Researcher: The target is ClpS, the ATP-dependent Clp protease adapter protein of Nitratidesulfovibrio vulgaris, and the binder is a nanobody.

Target sequence: MSNGPLAPGYDSDILVEDDVRLPRMYRVLLHNDDYTTMEFVVSILVEVFRKTAEQATAIMLAVHRDGVGECGVYTFEVAETKAAIVHARARREGYPLRCSTEEV

Starting nanobody: QVQLQESGGGLVQPGSSLRLSCAASGFTDDDFFMAWVRQAPGKGPEWVSSIFFFVPYPWYATSVKGRFSISRDNPSKTLYLQMNSLRPEDSAVYYCARLTFFMKRSRIDYRGQGTQVTVSS

A model of the two together, with the target as the first chain:
Amino acid sequence: MSNGPLAPGYDSDILVEDDVRLPRMYRVLLHNDDYTTMEFVVSILVEVFRKTAEQATAIMLAVHRDGVGECGVYTFEVAETKAAIVHARARREGYPLRCSTEEV
Amino acid sequence: QVQLQESGGGLVQPGSSLRLSCAASGFTDDDFFMAWVRQAPGKGPEWVSSIFFFVPYPWYATSVKGRFSISRDNPSKTLYLQMNSLRPEDSAVYYCARLTFFMKRSRIDYRGQGTQVTVSS
């Protein structure tokens, strides 16, 4: 075993700054409200989240039943972009639909 | 003008089947919220089943799931409700309706005159 001058990792007093990490993943959530129509939510899930119409309907019914539904899991930048698109489309139609992200 | 007319109700024994029909006129084929709603004496309206325009995906109240089947024929603008294994608690006036579903609530926009279904021995 060689501990030459280039043998890092044996010193417990040094914080290892090598960050070999897989991208953090984020789930995107839709929240229910009294004003956004189910029809609009299905259209968002199909168009923004690329769900089949059947998947989108199941997710929308989960939002109705449980108060929240998961749209998908993405990298941080993709999740934020999709949430922003959802908000922009909803506000254009006058809906208060809330879309949030949280780390998986 | 929107007109909805239900037919096919009747007096039947428990365990029987009935098929309700609803003829619709005066609105476009893009109405997503064609539905069956029922009202028993002394109670408010109860949603039974609906079919979405965007997907021909039927959706049912828990009390009727597995026994009732909704369908729509878009060219003839006719909505159907096949009711199997009828129970006395299914007795009500059944209305064909257009609903607007919101994520927490619904609103009846239009309904017909209704057809009486009575299930008793």

How does this design sit on the target?

Modeller: The predictions give it no reliable placement, so its contacts are unknown. All structures and binding effects discussed here are computed, not measured. Numbering runs sequentially along each chain and follows no antibody scheme.

Researcher: What happens with F101L and K104R, both in the binder's CDR3?

Modeller: Neither Phe101 nor Lys104 has a known partner. The variant ranks about level with the starting design, which stays the best design so far. These mutations preserve a hydrophobic side chain and a positive charge, and the pose remains uncertain.

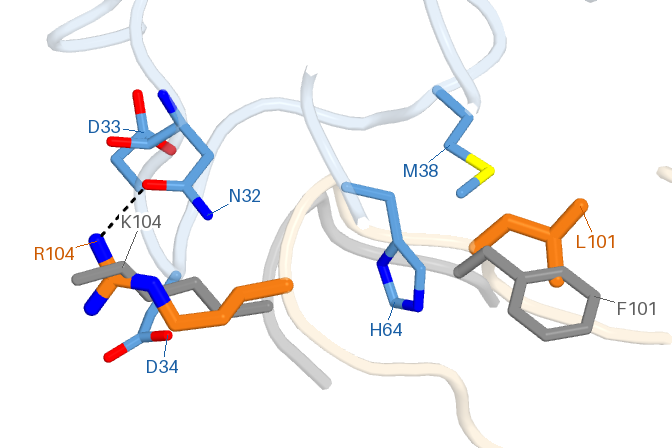
Close-up of F101L and K104R, with old side chains in gray, new ones in orange, and target Asn32, Asp33, Asp34, Met38 and His64 in blue. Dashes in these pictures mark polar contacts in a single prediction; the discussion ignores those that don't recur across predictions.

Researcher: And F32Y in CDR1 with M103P in CDR3?

Modeller: Binder Phe32 and Met103 cannot be placed against the target either. Predicted affinity is lower, and no dependable pose emerges. Proline restricts the backbone and removes an amide hydrogen, which might hurt the loop, but either mutation could be responsible.

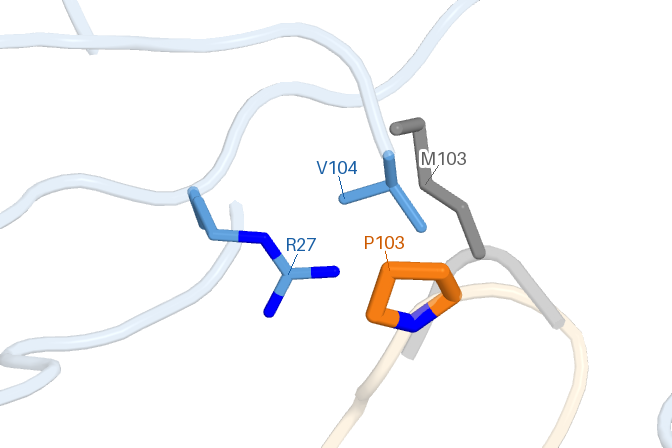
M103P, with the old binder laid onto the new pose and target Arg27 and Val104 drawn.

Researcher: What about F32K together with T100F in CDR3?

Modeller: Contacts are unknown for both binder Phe32 and Thr100. This pair ranks lower than the start. It adds a charge to one loop and a bulky ring to another, but with the placement still unresolved, no contact explains the result.

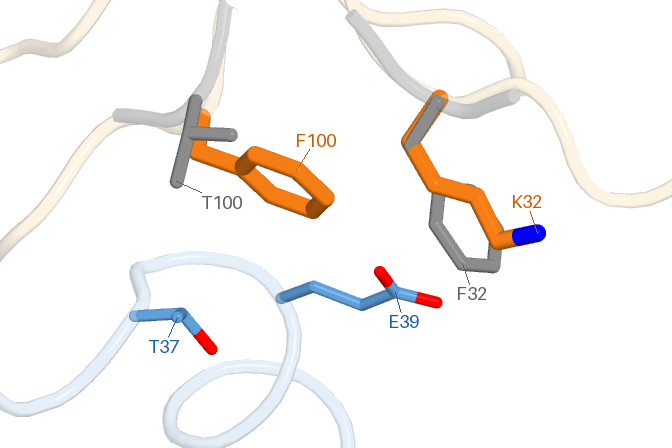
F32K and T100F, shown with target Thr37 and Glu39.

Researcher: Suppose F101L is paired with M103F.

Modeller: Binder Phe101 and Met103 have no assigned contacts to lose. The variant has lower predicted affinity and no settled pose. Since F101L also appears in a pair that makes little difference, the rigid ring at 103 is the likelier cause, though it is not isolated here.

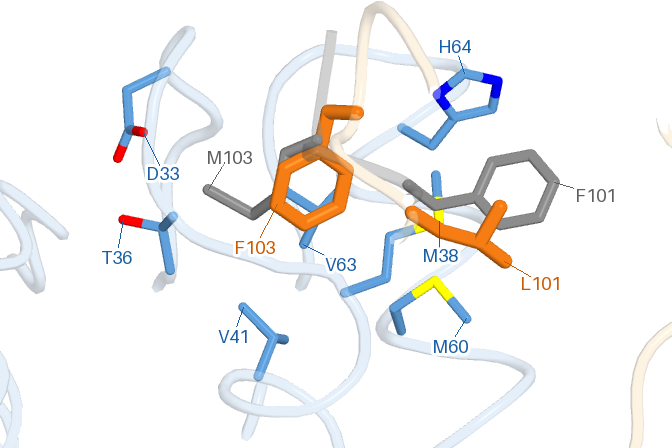
F101L and M103F, with target residues including Thr36, Met38, Val41 and Val63.

Researcher: How does K104H do alone?

Modeller: It replaces binder Lys104, whose partners are undefined, and it ranks lower. The binding geometry stays unclear. Histidine is shorter than lysine and mostly neutral, so reach or positive charge may matter here.

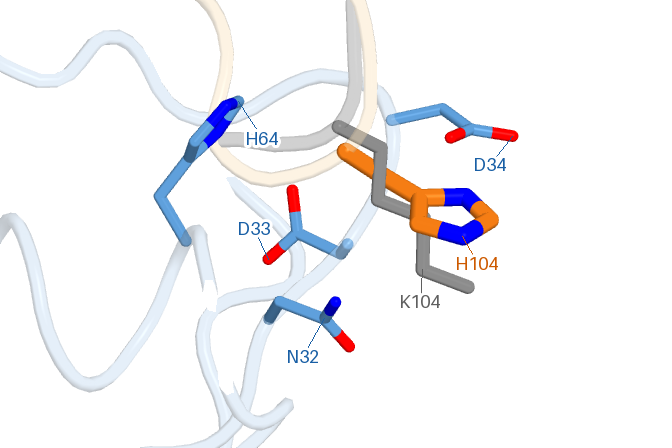
K104H, shown with target Asn32, Asp33, Asp34 and His64.

Researcher: What comes of D29F in CDR1 and F102Y in CDR3?

Modeller: Binder Asp29 and Phe102 begin without identifiable contacts. Predicted affinity is slightly higher, making this the best design so far, and both mutations carry forward. There is now a credible pose, with binder Tyr102 lying against target loop residues Tyr35 and Thr37, while Phe29 makes no consistent contact. Tyrosine keeps the ring and adds a hydroxyl, which may suit that partly polar surface. An indirect contribution from D29F is also possible.

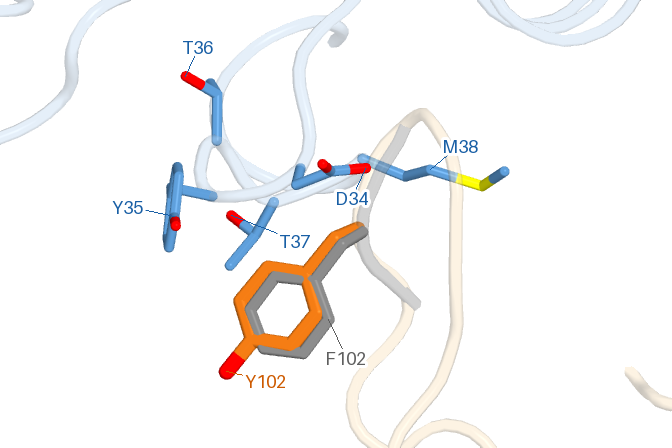
F102Y, shown with the target stretch from Asp34 to Met38.

Researcher: From that design, what do F33H in CDR1 and Y102L do?

Modeller: Binder Phe33 rests against Met38 and Glu39 on a target helix, and Tyr102 against target Tyr35 and Thr37. With both replaced, the design ranks lower and can no longer be placed reliably. Leucine may be a poor substitute for the flat ring at 102, but the histidine could contribute too.

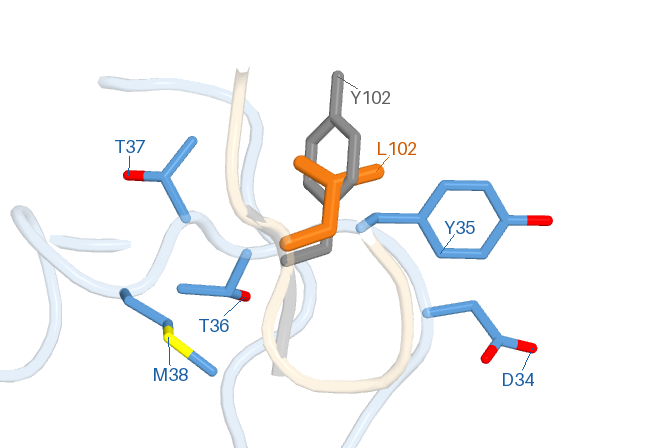
Y102L, with target residues including Tyr35 and Thr37.

Researcher: And M103S by itself?

Modeller: Binder Met103 nestles among target Asn32, Asp33, Thr36, Val41 and Leu97. Its backbone hydrogen-bonds to the backbone of Thr36 and to His64. Serine lowers the predicted affinity and leaves the pose in doubt. It could in principle form the same backbone bonds, so the likely loss is the hydrophobic bulk that fills this site.

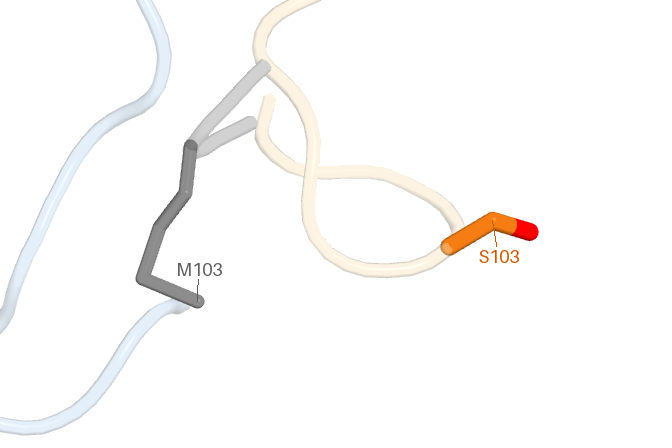
M103S, with the old binder laid onto the new pose and no target residue near enough to draw.

Researcher: What about F33S combined with K104R?

Modeller: Binder Phe33 touches target Met38 and Glu39. Lys104 lies along target Asn32, Asp33 and Asp34, sharing a backbone-to-backbone hydrogen bond with Asp33. This variant ranks far higher and becomes the best design so far, with both mutations kept.

Arg104 retains those contacts and adds a salt bridge to Asp34 and hydrogen bonds with Asn32. Ser33 has no lasting contact, but CDR2 shifts: binder Phe52 and Phe54 now meet target Met38, while Phe52 leaves target Thr57 and binder Val55 leaves target Ala53 and Thr57. Arginine may suit the acidic loop, or removing the ring at 33 may let CDR2 settle onto Met38. This pair alone cannot separate the two.

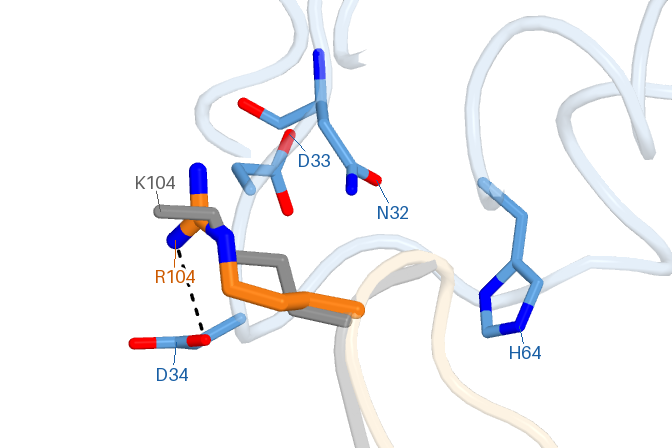
K104R, alongside target Asn32, Asp33, Asp34 and His64.

Researcher: What does R104G do to that design?

Modeller: Binder Arg104 engages the target loop from Asn32 to Asp34 through packing, hydrogen bonds and the salt bridge. Predicted affinity is far lower with glycine, and there is no trustworthy pose. Losing the charged side chain while loosening the backbone probably undermines the hold on this loop.

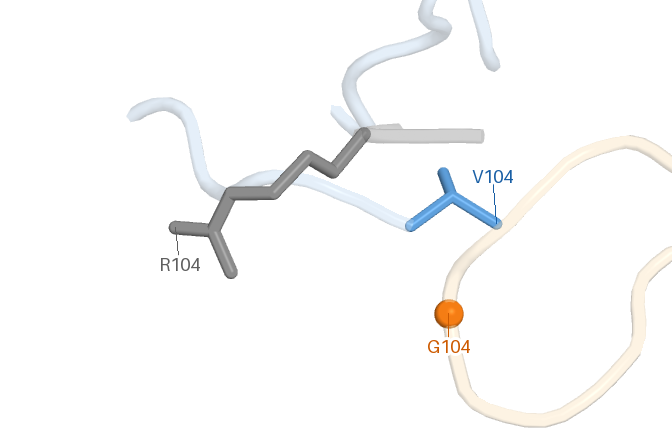
R104G, with the old binder laid onto the new pose and target Val104 drawn.

Researcher: How about R104L with its CDR3 neighbour R105N?

Modeller: Beside Arg104 and its loop contacts, binder Arg105 hydrogen-bonds to the backbone of target Asp34. The double mutation ranks far lower. Leu104 still lies along target Asn32 to Asp34 and keeps the backbone bond to Asp33, but the salt bridge and the bonds to Asn32 disappear. Asn105 only grazes Asp34. Elsewhere, binder Phe52 gains target Met60 and Val55 regains Ala53, while binder Tyr57 loses target Leu61. Removing two positive charges beside two aspartates is a plausible cause, although the cost cannot be divided between them.

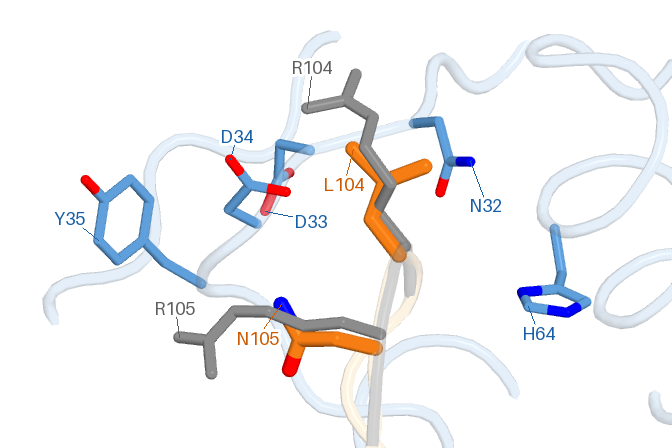
R104L and R105N, with target Asn32 through Tyr35 and His64.

Researcher: And F52Q in CDR2 with R104S?

Modeller: Binder Phe52 leans on target Met38, and Arg104 on the acidic loop. Here predicted affinity is much lower, and the placement becomes uncertain. The variant gives up both an aromatic partner for methionine and a positive charge, and either loss might be enough.

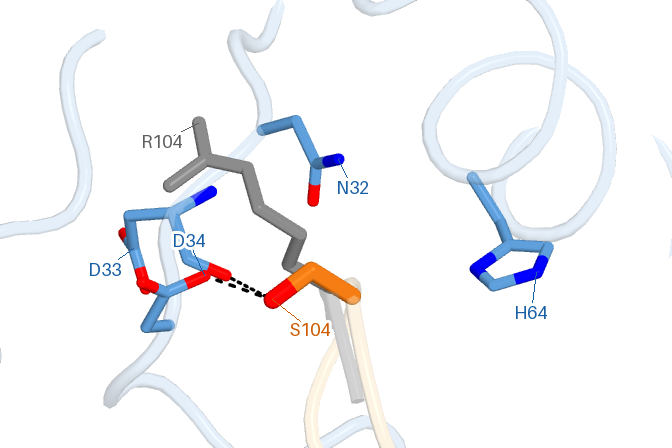
R104S, shown with target Asn32, Asp33, Asp34 and His64.

Researcher: What happens with R104K, which restores the original residue?

Modeller: Arg104 has the salt bridge to target Asp34 and the bonds to Asn32, on top of its packing. The ranking is essentially unchanged, so the best design so far keeps arginine. Lys104 covers the same loop residues and retains the backbone bond to Asp33, without those extra interactions. A long, positive side chain therefore seems sufficient. This variant also differs from the earlier Phe33 design only by F33S, which points to that mutation as the main source of the large predicted gain.

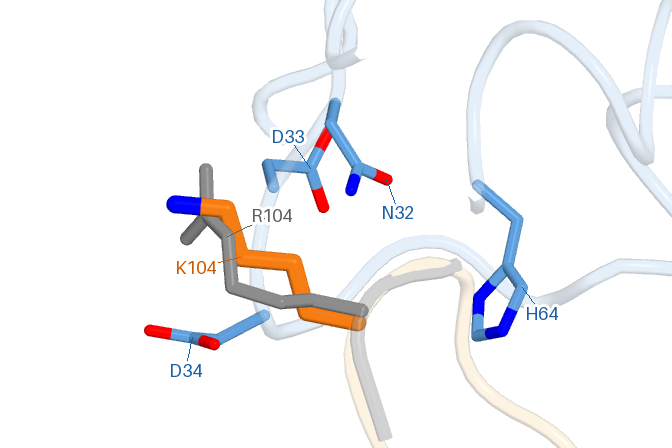
R104K, alongside target Asn32, Asp33, Asp34 and His64.

Researcher: How does Y102V fare?

Modeller: Binder Tyr102 lies against target Tyr35 and Thr37. Valine ranks far lower, with no well-defined pose. A short, branched side chain probably cannot cover the surface that the ring does, which also fits the earlier variant containing Y102L.

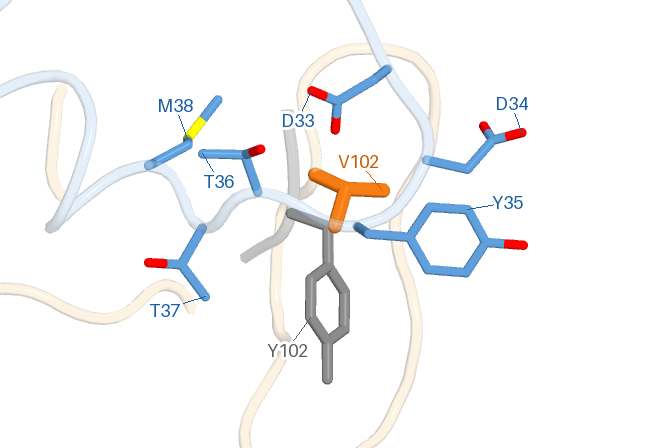
Y102V, shown with the target stretch from Asp33 to Met38.

Researcher: And M103L?

Modeller: In the best design so far, binder Met103 touches target Thr36, Met38, Val41, Met60, Val63 and His64, and its backbone bonds to Thr36 and His64. Predicted affinity is higher with leucine, and the mutation is kept. Leu103 preserves both hydrogen bonds and the packing against Thr36, Val41 and Val63. It trades packing against Met38, Met60 and His64 for Asn32 and Asp33. Leucine is hydrophobic but more compact and less flexible than methionine, so it may fit with less need to become ordered. Serine would be too small and polar, while phenylalanine and proline, seen only in pairs, may have unsuitable shapes.

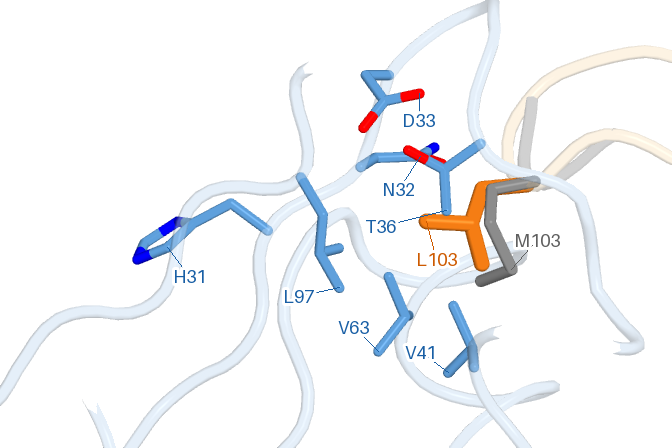
M103L, with target residues including Asn32, Asp33, Thr36, Val41 and Val63.

Researcher: Which design is best overall?

Modeller: The one carrying D29F, F33S, F102Y, M103L and K104R. It ranks far higher than the start, and its interface is predicted with confidence.

Final nanobody: QVQLQESGGGLVQPGSSLRLSCAASGFTFDDFSMAWVRQAPGKGPEWVSSIFFFVPYPWYATSVKGRFSISRDNPSKTLYLQMNSLRPEDSAVYYCARLTFYLRRSRIDYRGQGTQVTVSS

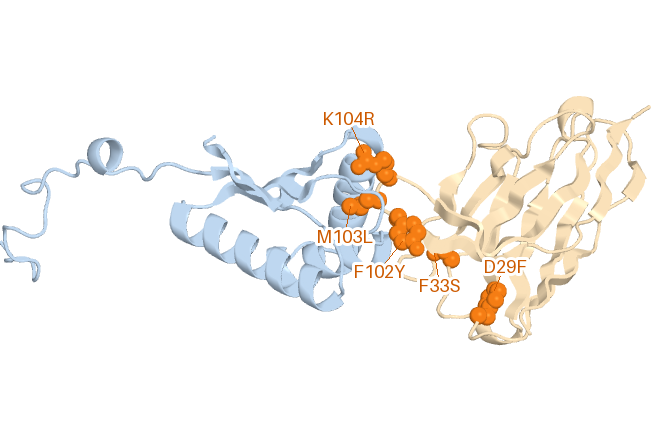
The whole final complex, with the target in pale blue, the binder in pale orange, and side chains that differ from the start as orange spheres.

Researcher: So what does this target want from a binder?

Modeller: The predictions favor a CDR3 that follows the target's backbone, with binder Phe101, Leu103 and Arg104 making main-chain hydrogen bonds to target Met38, Thr36 and Asp33, respectively. They favor an aromatic ring at 102 against Tyr35 and Thr37, a medium-sized hydrophobic residue at 103 against Val41 and Val63, and arginine or lysine at 104 beside the aspartates. Binder Arg105 also reaches Asp34, though its separate value is untested.

CDR2 supplies an aromatic face for the target's helices. Binder Phe52, Phe53 and Phe54 together cover Met38, Glu39 and Val42, while binder Tyr57 meets Thr57 and Leu61, and Trp59 meets His64. Serine at binder position 33 is favored over phenylalanine, perhaps because it leaves room for that face. The changes to avoid, on these predictions, are replacing the ring at 102 with an aliphatic side chain, making 103 small and polar, and removing the long, positive side chain at 104.